# Fitting a Helical Minibinder to Glutamate 5-Kinase

A surface that mixes exposed hydrophobic groups with charges of both signs poses a double problem. A binder must cover the nonpolar patches while giving nearby polar groups partners that make up for the water they lose. The target here, glutamate 5-kinase from a Candidatus Methanofastidiosa archaeon, presents such a surface. The sequence shown may be one domain of the enzyme.

Target sequence: MIANSEVEDVILKAVSGEEIGTLFLAERHIQKNRARWIILARASGTVRVDSGAKAAVLGKNSLLPAGIVDVEGSFDRGDVVKLECDGKIFAKGITDYTSEELMKIKGVHTHQIENVLGYSNYNNVIKKENIGILEELN

Starting binder, 76 residues: SEEDIKFVGELIQYYINLIINYKKRIPELKEEIKKTKSKKKYKELVKELKDLPQKFKEGSERKIEMIKDAINFFFN

In silico complex, binder last:
Amino acid sequence: MIANSEVEDVILKAVSGEEIGTLFLAERHIQKNRARWIILARASGTVRVDSGAKAAVLGKNSLLPAGIVDVEGSFDRGDVVKLECDGKIFAKGITDYTSEELMKIKGVHTHQIENVLGYSNYNNVIKKENIGILEELN
Amino acid sequence: SEEDIKFVGELIQYYINLIINYKKRIPELKEEIKKTKSKKKYKELVKELKDLPQKFKEGSERKIEMIKDAINFFFN
Repeated sequence: MIANSEVEDVILKAVSGEEIGTLFLAERHIQKNRARWIILARASGTVRVDSGAKAAVLGKNSLLPAGIVDVEGSFDRGDVVKLECDGKIFAKGITDYTSEELMKIKGVHTHQIENVLGYSNYNNVIKKENIGILEELN
Repeated sequence: SEEDIKFVGELIQYYINLIINYKKRIPELKEEIKKTKSKKKYKELVKELKDLPQKFKEGSERKIEMIKDAINFFFN
């Protein structure tokens, strides 16, 4: 186990590191490793979505509030959540909204978020690059 | 690899920004409290300001945990 101060030092060094020149060649591997890490991460809750949103996510699109049917659990921005449709978990992702915010904006079109919350920070509930689809692991 | 370093760096930046946004909420709340004339809104804002230090601590610890998990996964 790394102590918090040691982790902070590693984080600062990693952030200041420079990745020039080879980023383009490795993009495909980055997408696969991101998805794998997300799927293995512990989930803090579940977001139930309609079939249209499931199809959009399987088609590599971001999750939008309009497709959310219900929210389970208590979680914060940056937590991993399960995505469920018709009682079956099909994906996991990093949420940009809290569970409380999602309960307020579920089913709401993106342009209405500010009307419901009184502010708007993100258009997507879960960005497509932060989604891991369970059936695509292997 | 360089690809993993870039991804972990992006995650670190993402989670650090979330932590910074928690810290920014304190002065924002203080300004909203000064401006509000609604007794109901005033009470809601004061309660939020009172609860924020514990939410900041718990939220920051969780985000640091996410960073540590990513580092272990990619550089283990």

All structures and outcomes below come from computation, not experiment.

At the start, the binder's first helix runs past target R34, W37, I94 and the loop around R77. Its second helix faces target D76, D79 and W37. Each step alters the current lead, the best design so far, and is compared with it.

## 1. G59F and F74E

Binder G59 grazes target D76, while F74 rests on target N33 and W37. Due to G59F and F74E, the predicted interaction is undermined, and the pair is dropped.

The binder shifts, with F59 against target D76 and E74 against H29 and I30. Trading an aromatic neighbor of the tryptophan for a charge is a plausible cost, although the added bulk at 59 may contribute.

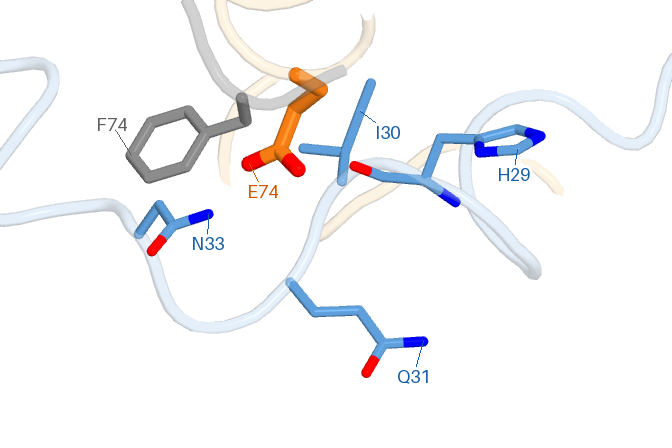
F74E near target H29, I30 and N33, with the old side chain overlaid in gray, the new one in orange and target residues in blue. Throughout, dashed lines are the polar contacts of just the one model drawn; the text follows the consensus of the predictions, so the two can differ.

## 2. M66F

Binder M66 lies against target W37. M66F, when compared with the current lead, produces looser predicted binding and is not kept.

In a shifted pose, F66 meets target G78 and D79 instead of W37. A rigid ring probably cannot follow the path of the flexible methionine.

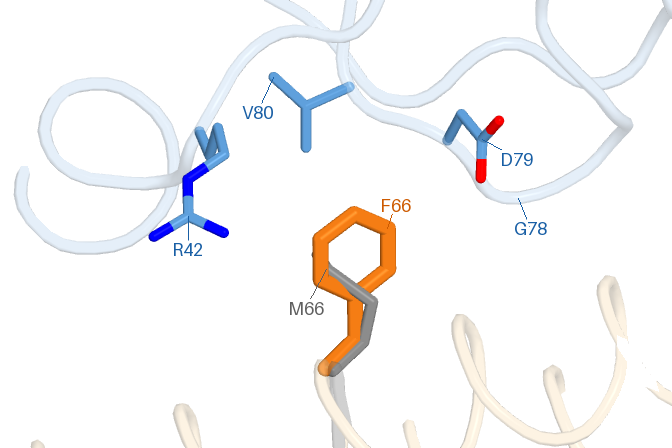
M66F with target R42, G78, D79 and V80.

## 3. E3M and F73I

Binder E3 touches target I30, and F73 spans target R36, W37 and L40. The predicted outcome for E3M with F73I is a large loss, so the lead stands.

The variant cannot be placed on the target with confidence. Branched isoleucine may cover less surface than the ring, but neither replacement can be blamed individually.

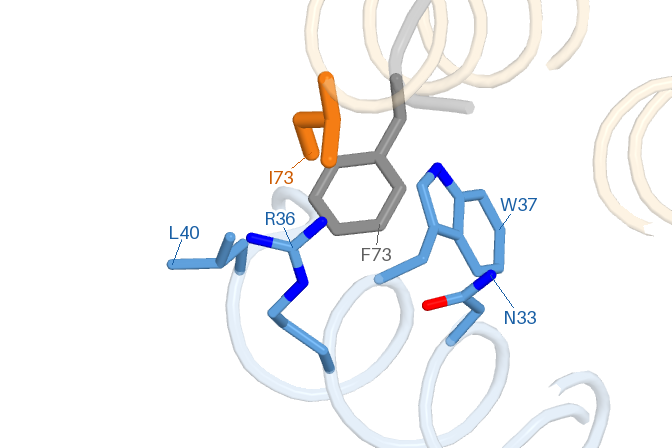
F73I with target N33, R36, W37 and L40.

## 4. E2K and D69S

Binder E2 has no consistent target partner, and D69 only brushes target W37. Due to E2K and D69S, the modelled interaction is reinforced, and this variant becomes the current lead.

The pose adjusts and S69 forms a hydrogen bond with target W37, while K2 makes no steady contact. A small hydroxyl is probably cheaper to shield from water than a carboxylate, though the charge reversal at 2 could also help.

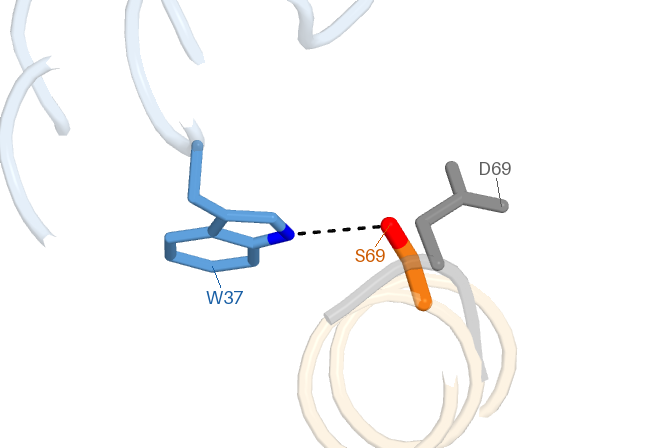
D69S beside target W37.

## 5. R62Y, S69F and F73P

Binder R62 forms a salt bridge with target D79, S69 bonds to target W37, and F73 covers R36 and W37. R62Y, S69F and F73P together produce far looser predicted binding than the current lead and are discarded.

No reliable pose emerges. The replacements remove a charge, a hydroxyl and a ring at once, and proline, lacking a backbone NH, may also distort the helix.

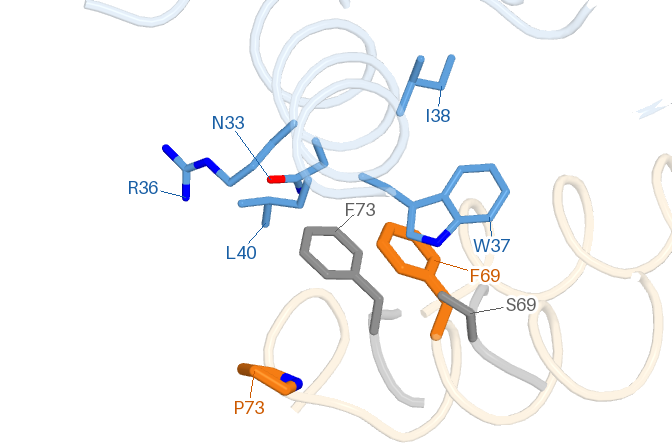
F73P and S69F, laid onto the earlier pose, near target R36, W37 and L40.

## 6. E61K

Binder E61 makes no lasting contact with the target. The computed outcome for E61K, with the current lead as the point of comparison, is a wash, and E61 stays.

K61 also finds no partner, which likely explains the indifference to charge. Binder Y22 loses its packing against target D76 at no evident cost.

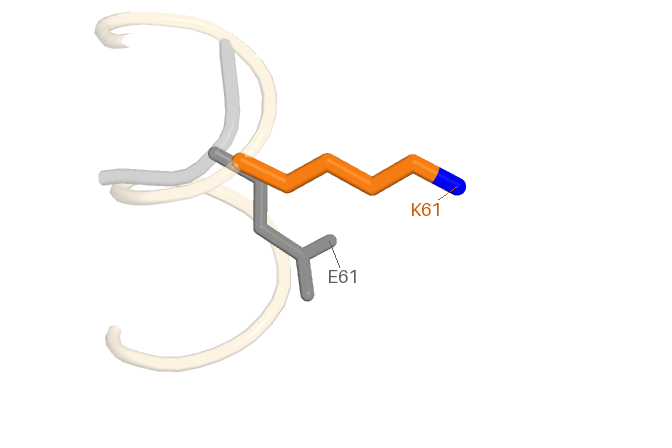
E61K, with no target residue close enough to be drawn.

## 7. L11E, L18N and R62Y

Binder L11 contacts target W37, L18 contacts target R77, and R62 pairs with target D79. Due to L11E, L18N and R62Y, the predicted interaction is undermined, and the lead is unchanged.

E11 merely skims target G78 and I94. N18 forms hydrogen bonds to target D76 and the R77 backbone, and Y62 to the backbones of R42 and V80. These new bonds may not repay the lost salt bridge and a charge introduced near nonpolar surface.

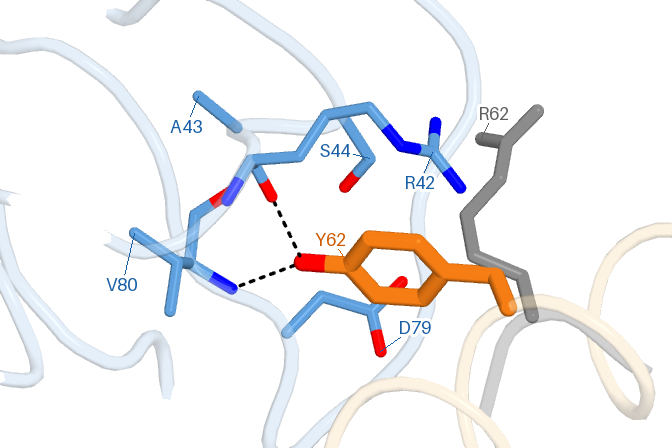
R62Y with target R42, S44, D79 and V80.

## 8. Y14Q and F73N

Binder Y14 lies on target G78 and I94 and forms hydrogen bonds to D96 and the T95 backbone. Binder F73 covers target R36 and W37. Y14Q with F73N produces predicted binding about equivalent to the current lead's, and neither is adopted.

The binder moves, leaving Q14 on target R77 and G78 and N73 on W37. Binder F7 gains target I94, and binder K55 forms a salt bridge with target E100, which may offset the loss of both rings.

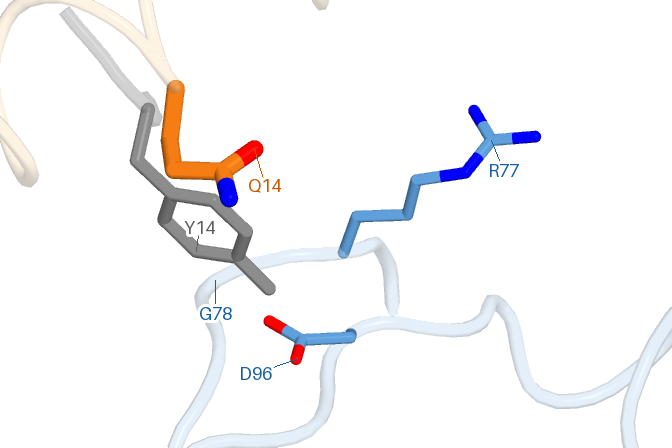
Y14Q with target R77, G78 and D96.

## 9. L11Y, A70F and F73Y

Binder L11, A70 and F73 all touch target W37. The modelled outcome for L11Y, A70F and F73Y is a large loss, and all three are abandoned.

Each new ring still reaches W37 in a shifted pose. Y11 adds a hydrogen bond to target N130, and Y73 one to N33. The contacts do not explain the loss, although crowding around the tryptophan is possible.

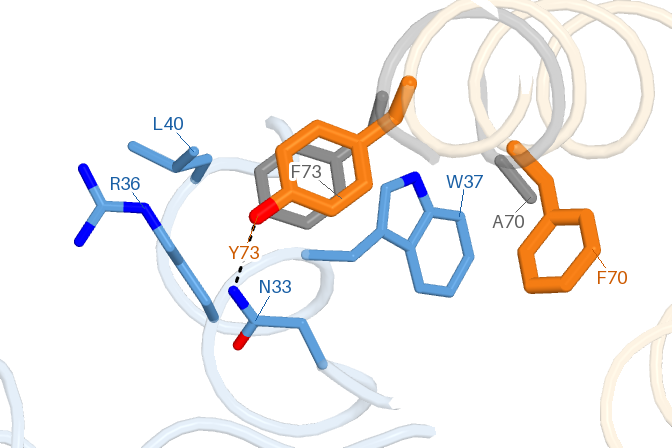
F73Y and A70F with target N33, R36, W37 and L40.

## 10. Y22F

Binder Y22 leans on target D76 and forms a hydrogen bond with it. With Y22F, the predicted interaction is essentially undisturbed, and the lead keeps its tyrosine.

F22 has no steady target contact. The original bond therefore seems worth little, perhaps because water can serve the aspartate equally well.

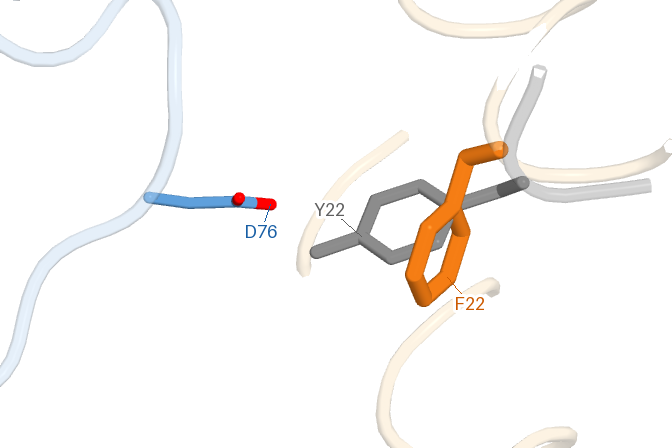
Y22F near target D76.

## 11. L18E, R62P and A70S

Binder L18 touches target R77, R62 pairs with target D79, and A70 sits against target W37. L18E, R62P and A70S produce much looser computed binding than the current lead and are set aside.

The pose becomes uncertain. Proline is a likely contributor, since it removes the salt bridge and interrupts the helix, but it is not tested alone.

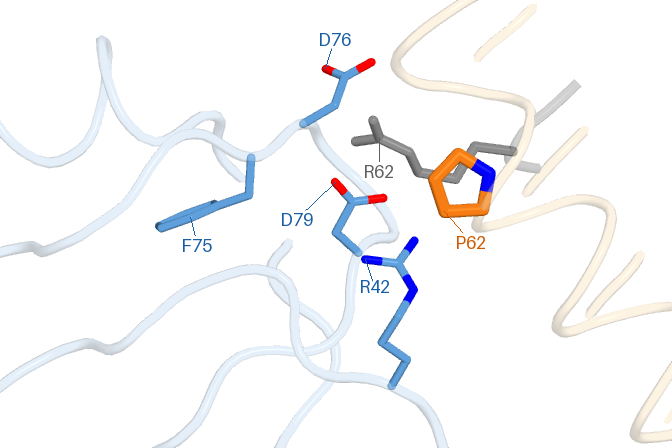
R62P, laid onto the earlier pose, near target R42, D76 and D79.

## 12. M66F

Binder M66 still rests on target W37, in a lead that now carries K2 and S69. The predicted outcome for M66F in this setting is a large loss, and methionine remains.

F66 contacts only target D79. In both backgrounds the ring gives up the tryptophan for an acidic neighbor, suggesting that hydrophobicity cannot substitute for shape.

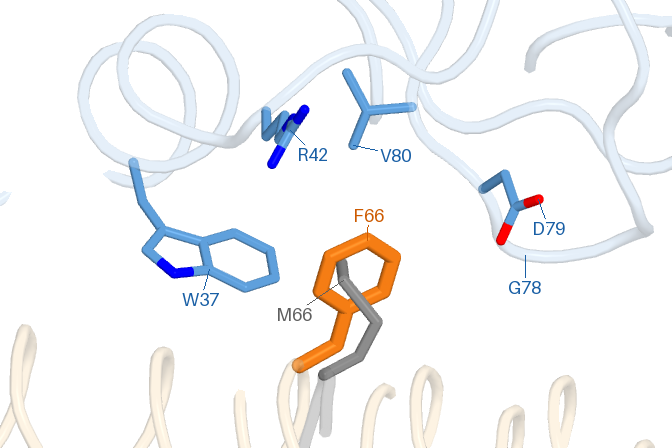
M66F with target W37, G78 and D79.

## 13. D4H, L18N and F74I

Binder D4 grazes target I30 and N33, L18 touches target R77, and F74 lies on target N33, R34 and W37. Due to D4H, L18N and F74I, the predicted interaction is greatly reinforced, and all three enter the current lead.

H4 forms a hydrogen bond to the backbone of target K32, while N18 and I74 make only glancing contacts. As the binder shifts, its E10 and K55 form salt bridges with target R34 and E100, and its F7 reaches target I94. Binder L11 and Y15 leave target W37 and G78, respectively. The new arrangement may account for the gain, but no single replacement can be credited.

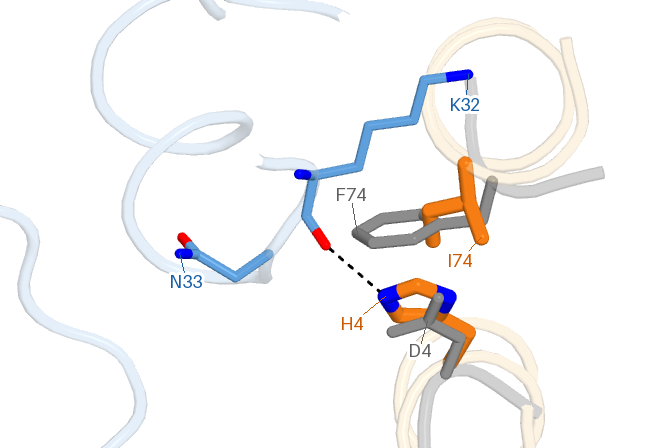
F74I and D4H with target K32 and N33.

## 14. M66Q

Binder M66 now touches target W37 and D79. M66Q, when compared with the current lead, produces roughly equivalent predicted binding and is not carried forward.

In an adjusted pose, Q66 stays on target W37 and forms a hydrogen bond to the G78 backbone. Unlike phenylalanine, glutamine is slender and flexible, which appears to matter more here than polarity.

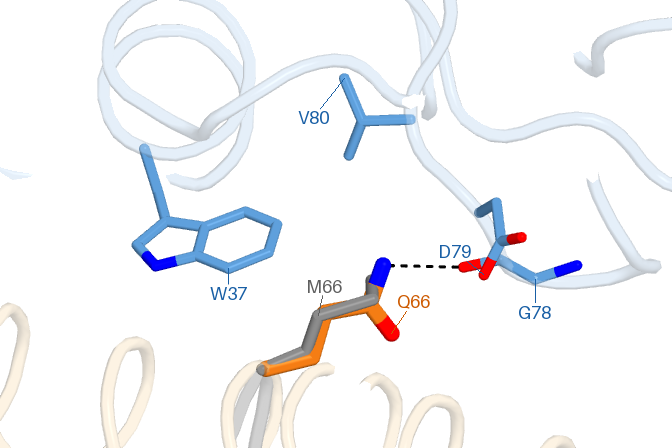
M66Q with target W37, G78, D79 and V80.

## 15. K6D and F73M

Binder K6 skims target R34, and F73 covers target K32, R36, W37 and L40. The computed outcome for K6D with F73M is a loss, so the lead holds.

The binder shifts, D6 has no regular partner, and M73 retains only target W37. Reduced coverage may be responsible, but asparagine at 73 is tolerated in step 8, so the pose or K6D may matter too.

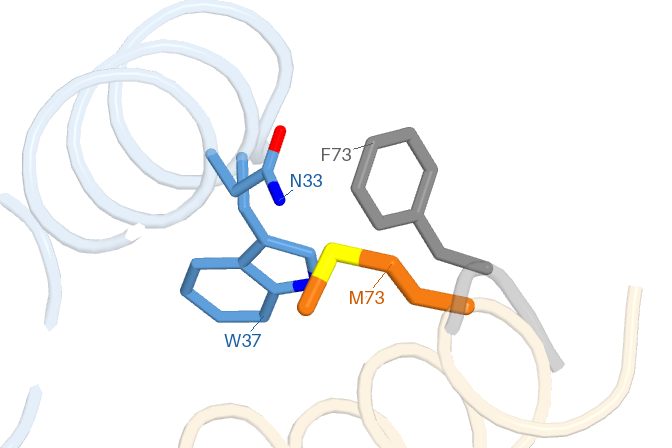
F73M with target N33 and W37.

## 16. K63H

Binder K63 bonds to the backbone of target R77, lies on G78 and forms a salt bridge with D79. With K63H, the modelled interaction is largely undisturbed, and lysine is retained.

Despite a shift, H63 keeps all three partners, meeting D79 through a hydrogen bond. A hydrogen-bond donor may suffice here without a full positive charge.

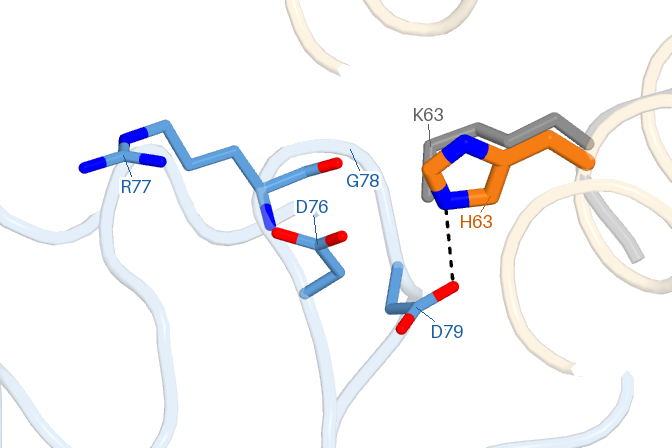
K63H with target D76, R77, G78 and D79.

## 17. H4A and F7Y

Binder H4 bonds to the backbone of target K32, and F7 nestles among target R34, W37 and I94. H4A with F7Y produces far looser predicted binding than the current lead and is rejected.

In a shifted pose, A4 touches target W37, and Y7 exchanges I94 for I38. Binder A70 loses target W37, and binder R62 loses its salt bridge to target D76. The missing backbone bond, the added hydroxyl or both may displace the helices.

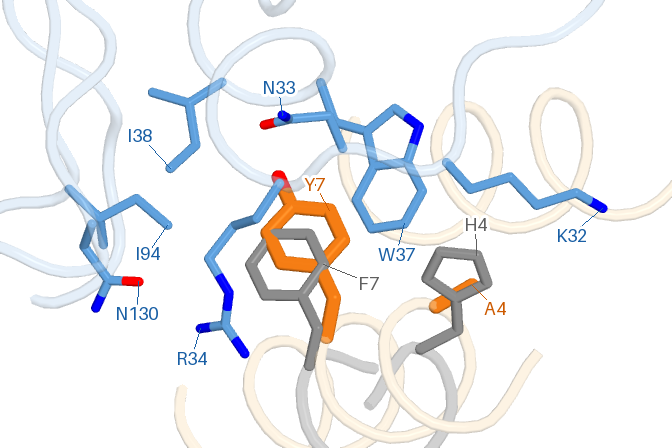
F7Y and H4A with target K32, R34, W37, I38 and I94.

## 18. I74F

Binder I74 makes only slight contact with target K32. The predicted outcome for I74F, relative to the current lead, is a gain, and the replacement is kept.

The restored ring rests on target K32, N33 and W37, probably reaching surface that isoleucine cannot. Binder L11 regains target W37, and N18 bonds to the target R77 backbone. This suggests that the gain in step 13 comes from D4H, L18N or both, in spite of F74I.

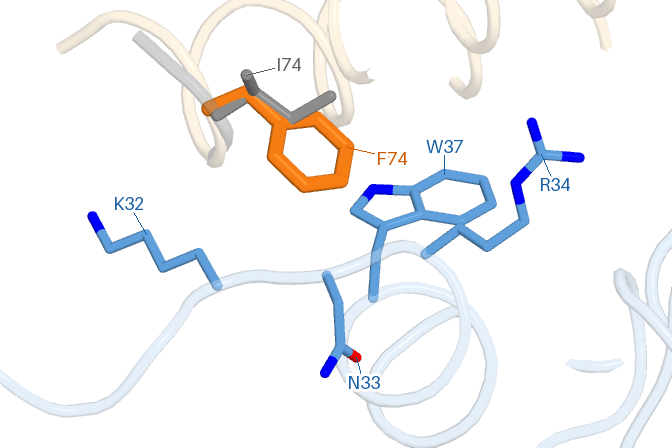
I74F with target K32, N33, R34 and W37.

## The resulting design

The best design overall is that of step 18, which differs from the start by E2K, D4H, L18N and D69S. Its interface is modelled with confidence, and its predicted binding is far stronger than the starting binder's.

Final sequence: SKEHIKFVGELIQYYINNIINYKKRIPELKEEIKKTKSKKKYKELVKELKDLPQKFKEGSERKIEMIKSAINFFFN

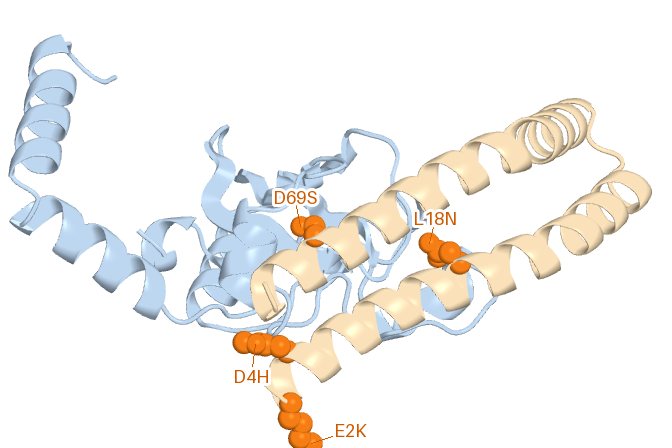
The whole final complex, with the target pale blue, the binder pale orange and side chains that differ from the start as orange spheres.

## What the target asks of a binder

The predictions favor a close-fitting shell around target W37, built from binder F7, L11, M66, A70, F73 and F74. Phenylalanine is preferred to isoleucine at 74, and position 66 suits a flexible chain such as methionine or glutamine. Small, polar S69 adds a hydrogen bond to the tryptophan. F73 gives broad coverage, although one variant does as well without it.

Around this core, the favored design places hydrogen-bonding side chains at 4 and 18, facing the backbones of target K32 and R77. Binder E3 and E10 meet target R34, while binder R62, K63 and K55 meet target D76, D79 and E100. Histidine also serves at 63. Binder Y14 covers target G78 and I94 and bonds to D96, though it too can be replaced in one setting. The charge at 61 and the hydroxyl at 22 appear to matter little.

The predictions disfavor phenylalanine at 66. On the weaker evidence of combined replacements, they also disfavor helical prolines, glutamate at 11 or 74, several enlarged side chains around target W37, and changing binder H4 and F7 together.